Interviewer: The target is a bacterial anti-sigma factor antagonist: MEIDFRTEGATLVAIVRGRMDTVNTPAFEKAVTGAIEPETTVLAFDLSGLNYICSAGLRVFLSTGKTLKSRGGQLLLAESGGPVRKVFQISGFFTLFKHFDTLDAALAQA

The starting minibinder is: QNEKEEIIAIILAAFPDLWKAIDDPEERKELAERFGKNFKAFVKEEGAGPEGKEEFERVMKELKKQ

Structure prediction before any mutation:
């Protein structure tokens, strides 16, 4: 699993590729936590390259979203597909976090 | 077949933690109701084994106690 960060305007963008499993979720959480600066309010995930997510991975999104919400910000999801999109859809994740079909749409919202 | 069983397992393992992460009781109730509807619809269309259905009922029963 790989994760890259970049800034698009005021939005922090996390690009996730591969499989997020129980073994690599701690590294994912550390990377996300480390990329968030005190002034970061919007974090958008580009999930187009994410092919699998475990329950521990879902919990990282929850804790990260809570952190951003506590400072008046938000966590956005973009481009999820396949089994990952179904997991988000069925679990009710889309009631917690806005999801966009494209990263550009997420950035326009931000 | 293997993919849908993975999806079911992930969702059933994750949902109690998701539900517990919501502090507002009304939001928790709404999430549990939406999950129940979405999971049943997915199982009806994709098919789930008896074990997956039993675990879903156990999870929903525990959430209703709270």
């Amino acid at each position: 699993m790989e994760i890259d960060f970049r800034t698009e305007g005021a939005t922090l963008v996390a690009i996730v590729r591969g499989r997020m499993d129980t073994v690599n979720t701690p590294a994912f959480e550390k990377a996300v936590t480390g990329a968030i600066e005190p002034e970061t309010t919007v974090l958008a995930f580009d999930l187009s390259g994410l092919n699998y997510i475990c329950s521990a991975g879902l919990r990282v999104f929850l804790s990260t979203g809570k952190t951003l919400k506590s400072r008046g910000g938000q966590l956005l999801l973009a481009e999820s597909g396949g089994p990952v999109r179904k997991v988000f859809q069925i679990s009710g994740f889309f009631t917690l976090f806005k999801h966009f079909d494209t990263l550009d749409a997420a950035l326009a919202q931000a | 077949q293997n993919e849908k069983e993975e999806i079911i397992a992930i969702i059933l393992a994750a949902f109690p933690d998701l539900w517990k992460a919501i502090d507002d009781p009304e939001e928790r109730k709404e999430l549990a109701e939406r999950f129940g509807k979405n999971f049943k619809a997915f199982v009806k269309e994709e098919g789930a084994g008896p074990e997956g259905k039993e675990e879903f009922e156990r999870v929903m029963k525990e959430l209703k106690k709270q």

Designer: All structures and outcomes here are computed predictions, not measurements.

Interviewer: In the binder, A13 grazes target S55, F42 rests on target I90, and E46 brushes target K86. What does A13S+F42V+E46Q do?

Designer: It is predicted to impair binding. The model cannot place this mutant reliably, though valine may cover I90 less well than a ring.

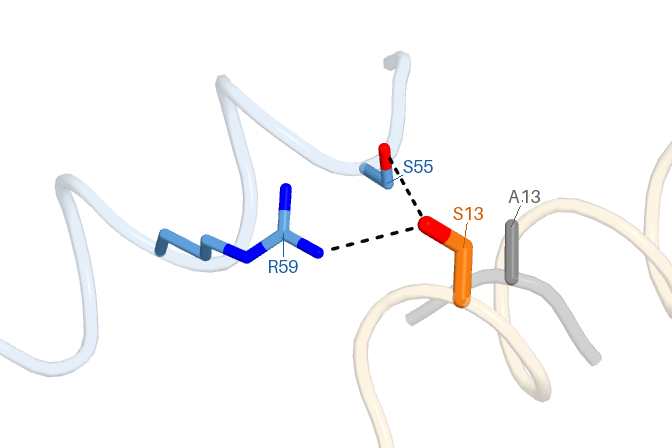
A13S near target S55 and R59, with the old side chain gray, the new one orange and target residues blue. Throughout, dashed lines are the polar contacts of just the one model drawn; only those that persist from model to model count as bonds in the text.

Interviewer: Binder E3, E6 and loop residue I22 touch target P83, Y52 and L96, respectively. What about E3L+E6W+I22Y?

Designer: Computed binding goes down sharply. No dependable complex emerges, so contacts cannot tell us which replacement is responsible.

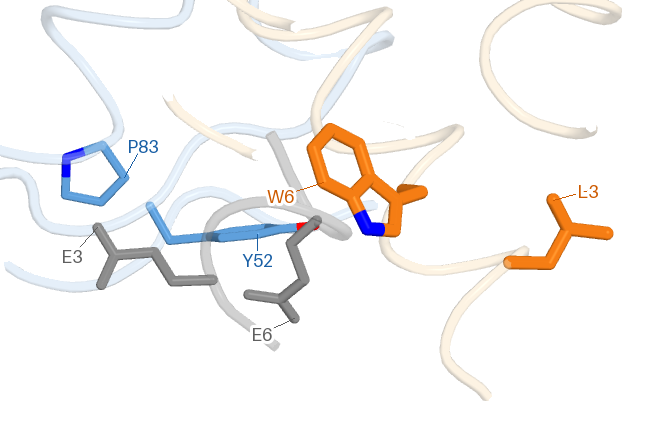
E6W and E3L, overlaid on the earlier complex, with target Y52 and P83.

Interviewer: And I11M+F35Y+E46R? I11 sits against target V87 and I90, F35 skims target I90 and S91, and E46 grazes K86.

Designer: Predicted affinity is much lower, and the binder's placement is uncertain. Longer methionine or tyrosine's added hydroxyl might crowd the patch around I90.

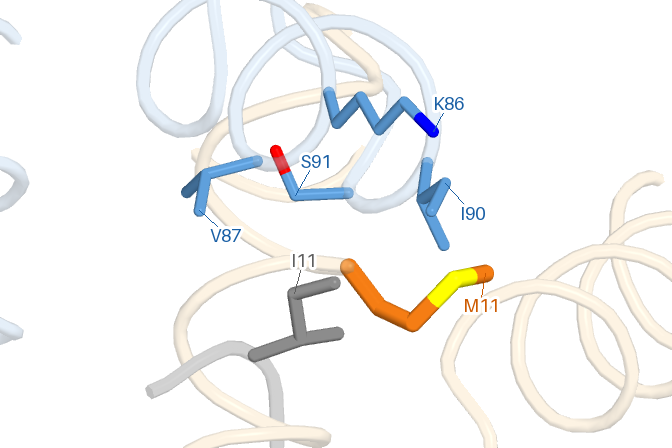
I11M, overlaid on the earlier complex, with target K86, V87, I90 and S91.

Interviewer: I7S+A13K+F42K changes I7, which lies against target P83, K86 and V87, along with the residues beside target S55 and I90. How does it fare?

Designer: It is inferior by the score, with no trustworthy geometry. Exchanging two hydrophobic side chains for serine and lysine probably leaves nonpolar target surface uncovered.

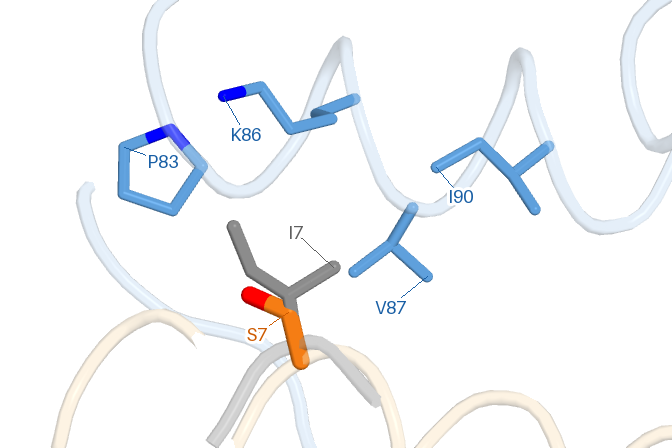
I7S with target P83, K86, V87 and I90.

Interviewer: L31, on the binder's second helix, touches target G92. What happens with L31Y?

Designer: Computed binding is about unchanged, so leucine stays. Tyrosine contacts target S91 and G92 and hydrogen-bonds to the S91 backbone. Binder A14 gains target L58, but binder N38 loses I90, so the changes may cancel.

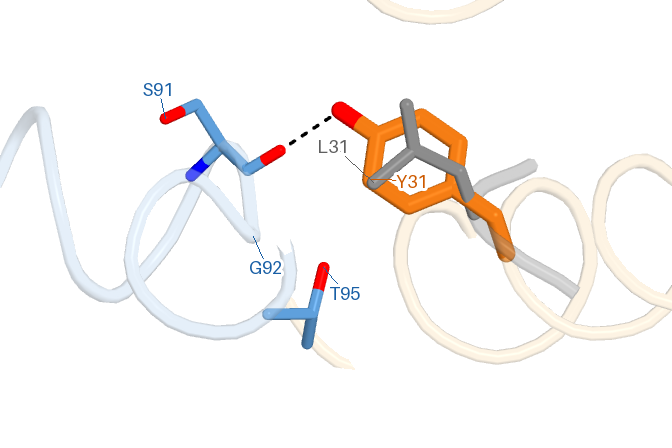
L31Y with target S91, G92 and T95.

Interviewer: What of I7V+L18D+F39Q? I7 covers the target's P83 patch, L18 meets target L62 and F93, and F39 meets I90.

Designer: By the model, it is far less likely to bind, and no clear arrangement appears. Putting a charge and a polar amide against hydrophobic residues is a plausible cause.

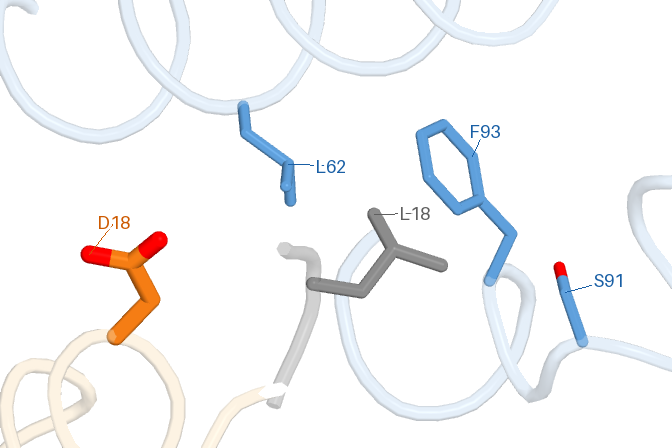
L18D, overlaid on the earlier complex, with target L62, S91 and F93.

Interviewer: Suppose I7F alone replaces the isoleucine facing target P83, K86 and V87?

Designer: Predicted affinity is about the same, and isoleucine remains. The ring keeps P83 and V87 and trades K86 for target Y52, while binder A14 picks up L58. It looks like an even exchange.

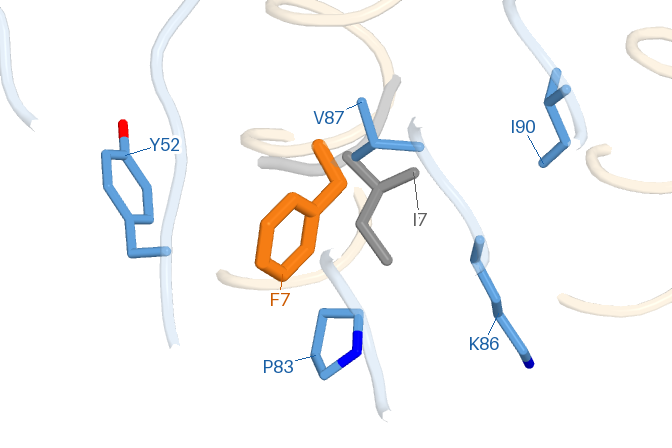
I7F with target Y52, P83, K86, V87 and I90.

Interviewer: I11V shortens the first-helix residue touching target V87 and I90. What follows?

Designer: Computed binding goes up, and this becomes the working design. Valine keeps both contacts, and binder F35 now settles against I90. Removing one carbon may let the second helix sit closer.

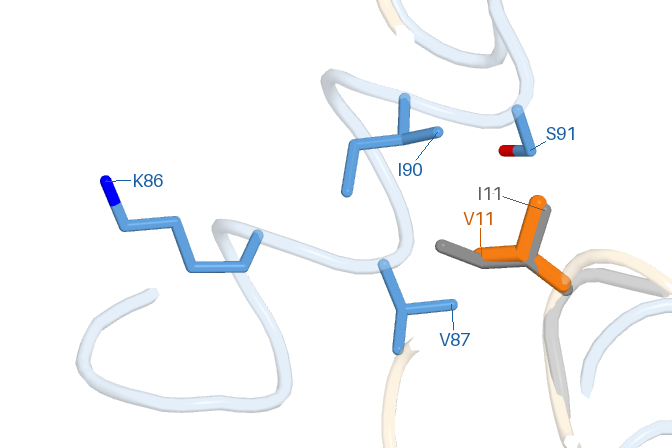
I11V with target K86, V87, I90 and S91.

Interviewer: Consider I10T+A14G+N38R. On the target, I10 contacts Y52, C54 and V87, A14 touches S55, and N38 rests on I90 while hydrogen-bonding to the Q89 backbone.

Designer: This is predicted to improve binding greatly, and all three replacements join the working design. T10 hydrogen-bonds to the backbone of target I53 and contacts C54, L58 and V87. G14 only skims S55 and L58, and R38 keeps asparagine's interactions. Binder E6 gains a salt bridge to target R19, and binder F15 meets S91. The hydroxyl may satisfy an exposed loop backbone while glycine allows a closer approach, but no replacement is isolated.

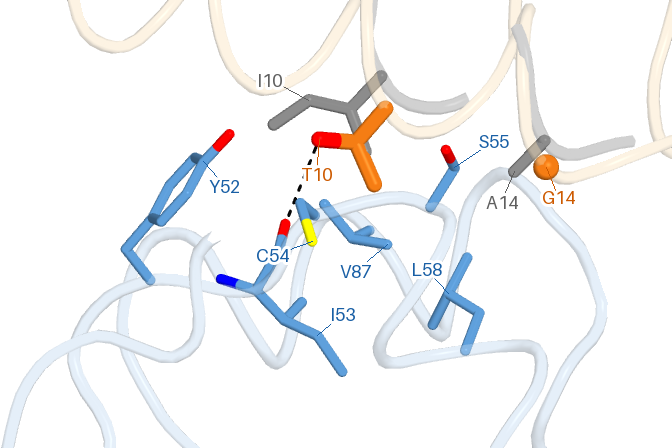
I10T and A14G with target Y52, I53, C54, S55, L58 and V87.

Interviewer: How about I7L+R34L+F35Y? I7 faces the target's P83 patch, R34 brushes target T95, and F35 lies on I90 and S91.

Designer: It is far inferior by the score, without a reliable placement. F35Y appears in both this and an earlier poor mutant, which suggests, without proving, that its hydroxyl fits badly.

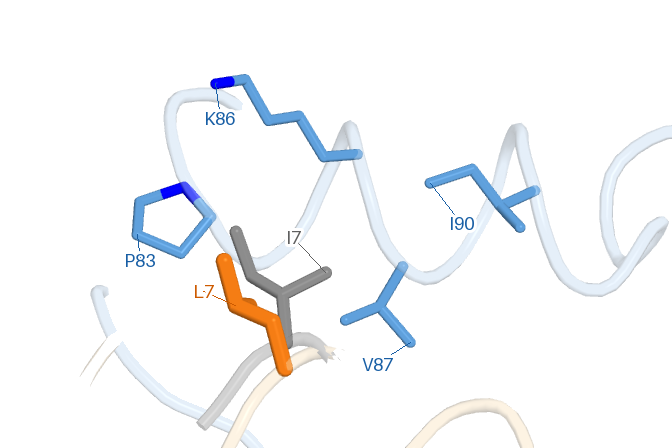
I7L with target P83, K86, V87 and I90.

Interviewer: T10 bonds to the target's I53 backbone, F39 touches target I90, and F42 touches K86 and I90. What does T10S+F39R+F42W give?

Designer: Much lower predicted affinity and an unresolved complex. Serine keeps the hydroxyl but drops a methyl group, while charge and extra bulk arrive beside I90. Any of these could disturb the fit.

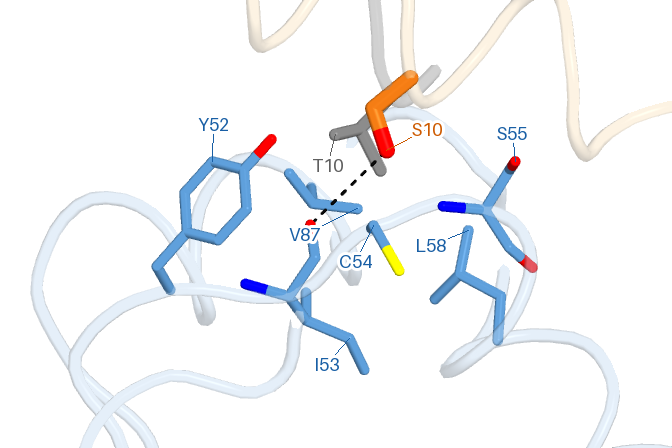
T10S with target Y52, I53, C54, S55, L58 and V87.

Interviewer: And E3A+F35I+F42L? E3 meets target P83, and the two rings share I90, with F35 also on S91 and F42 on K86.

Designer: Computed binding falls steeply. A3 has no lasting contact, I35 keeps only S91, and L42 hardly reaches I90. Binder V11 gains S91, but E6 loses target R19 and Y52, and T10 loses its backbone bond. The rings may help position the whole binder.

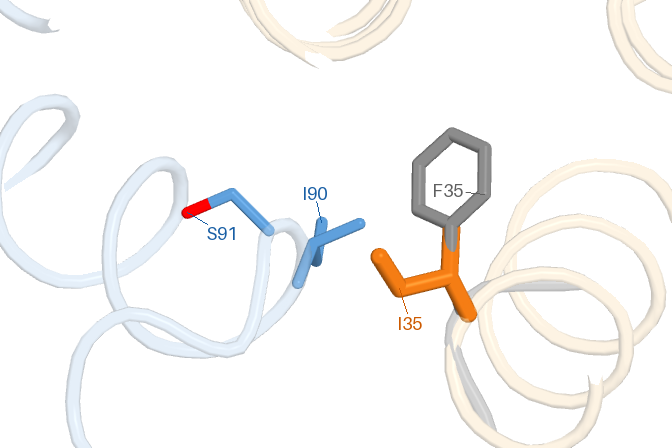
F35I with target I90 and S91.

Interviewer: What does I7L do alone, at the position facing target P83, K86 and V87?

Designer: It is predicted to impair binding. Leucine touches the same residues, so the contacts don't explain the drop. Side-chain shape may matter, although phenylalanine is tolerated in the starting design.

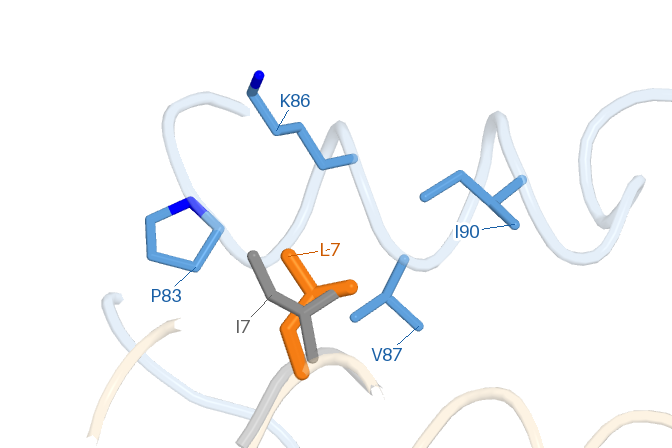
I7L beside target P83, K86, V87 and I90.

Interviewer: Take E6I+L18G+K53R. E6 pairs with target R19 and touches Y52, L18 contacts target S91, F93 and L96, and K53, on the third helix, has no stable partner.

Designer: The model finds it much less likely to bind and gives no firm placement. Isoleucine cannot form the salt bridge, and glycine removes a hydrophobic side chain and may loosen the helix.

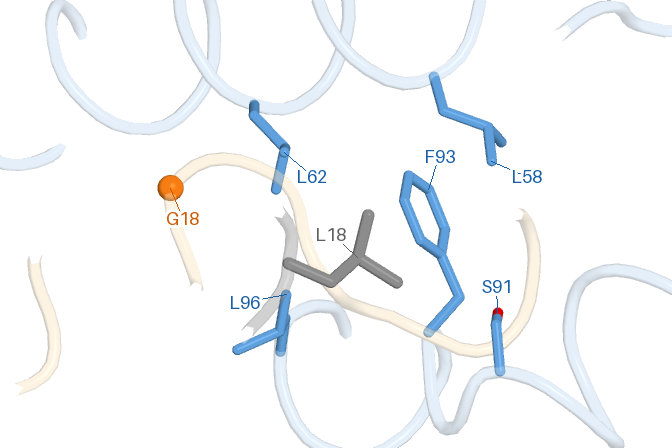
L18G, overlaid on the earlier complex, with target L58, L62, S91, F93 and L96.

Interviewer: In E3Y+D17S+L31Q, the old residues touch target P83, R59 and G92, respectively, with D17 forming a salt bridge. What changes?

Designer: Computed binding holds roughly level, so the working design stays. Y3 keeps P83, S17 hydrogen-bonds to R59, Q31 shifts to target T95, and binder I22 loses L96. The hydrogen bond may partly stand in for the salt bridge.

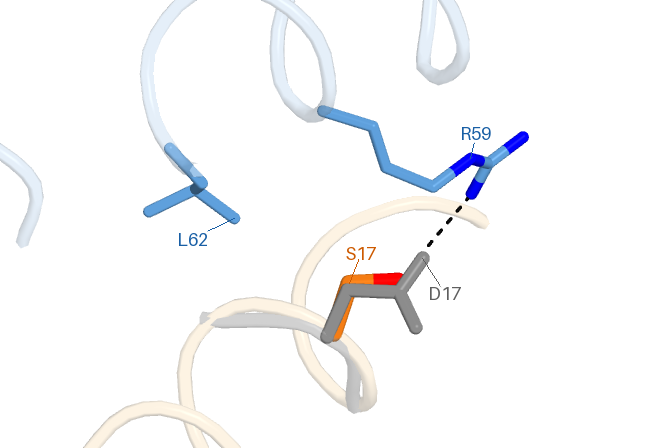
D17S with target R59 and L62.

Interviewer: What about E6V+L18M+F39Y? E6 engages target R19 and Y52, L18 the target's F93 patch, and F39 its I90.

Designer: Predicted affinity is lower. M18 spreads across target L62, S91, G92, F93 and L96, but V6 retains only Y52, and Y39 scarcely meets I90. Those losses probably outweigh methionine's wider reach.

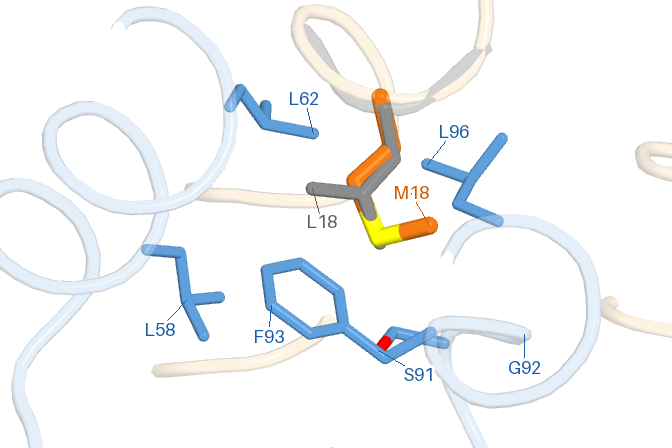
L18M with target L58, L62, S91, G92, F93 and L96.

Interviewer: F15, on the binder's first helix, rests against target S91. How does F15L fare?

Designer: It is predicted to impair binding severely. Leucine makes no persistent target contact, and binder E6 loses its salt bridge to R19. That distant loss suggests the ring helps hold the helix in position.

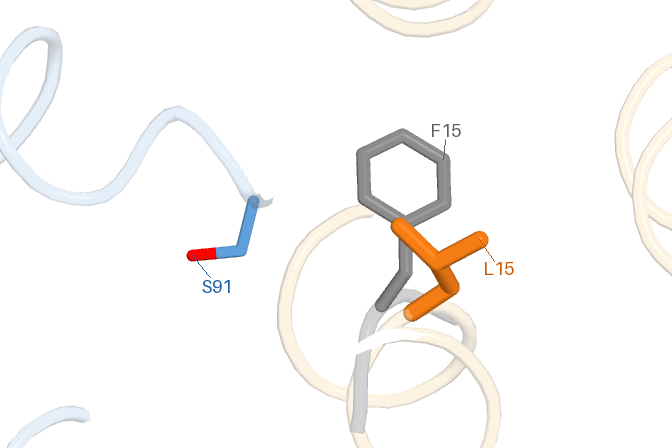
F15L with target S91.

Interviewer: And Q1S+E26A+L31F? Binder Q1 and E26 have no regular target contact, while L31 touches target G92.

Designer: It is superior by the score and becomes the working design. F31 spans target G92 and T95, and binder R38 adds a hydrogen bond to the I90 backbone. S1 and A26 still lack partners, so a ring lying over the exposed glycine is the likeliest cause, though it is not tested alone and tyrosine gives no gain in the starting design.

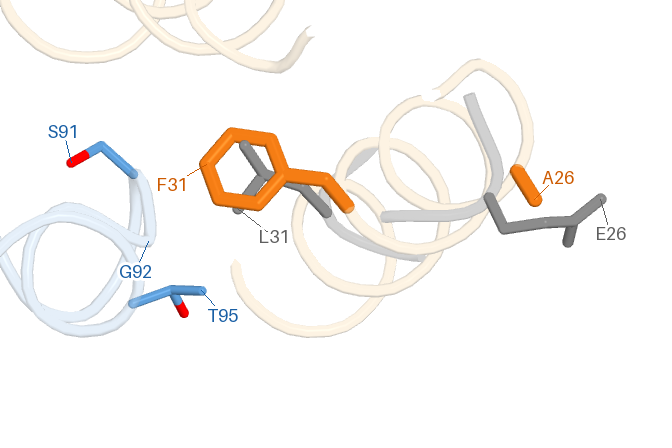
L31F and E26A with target S91, G92 and T95.

Interviewer: Which design is best overall?

Designer: The one carrying Q1S+I10T+I11V+A14G+E26A+L31F+N38R, with a confidently modelled interface and far higher predicted affinity than the start: SNEKEEIIATVLAGFPDLWKAIDDPAERKEFAERFGKRFKAFVKEEGAGPEGKEEFERVMKELKKQ

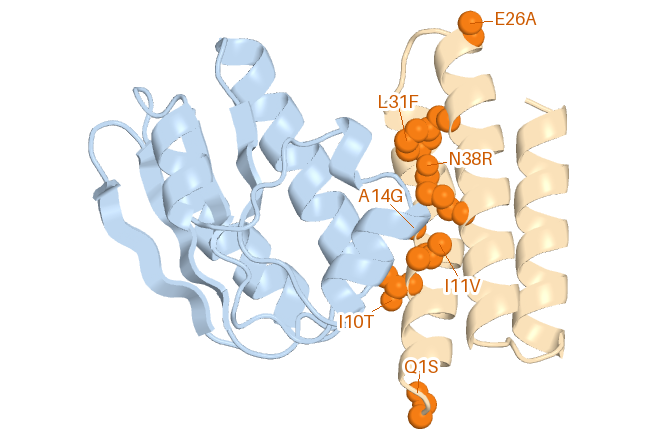
The whole final complex, with the target pale blue, the binder pale orange and side chains that differ from the start as orange spheres.

Interviewer: What does this target want from a binder?

Designer: The predictions favor closely fitted hydrophobic cover over target V87 and I90, bordered by polar contacts. On the binder's first helix, that means isoleucine at 7, compact valine at 11, phenylalanine at 15 and leucine at 18 against the target's F93 patch. T10, accompanied by G14, bonds to the target's loop backbone, while E6 and D17 pair with target R19 and R59, though D17 appears replaceable.

On the second helix, they favor phenylalanines at 35, 39 and 42 around target I90, another at 31 over G92 and T95, and R38 reaching the backbone of Q89 and I90. They argue against leucine at 7 or 15. Less directly, because the evidence comes from combined replacements, they disfavor losing E6, putting aspartate or glycine at 18, and making the rings around I90 smaller or more polar.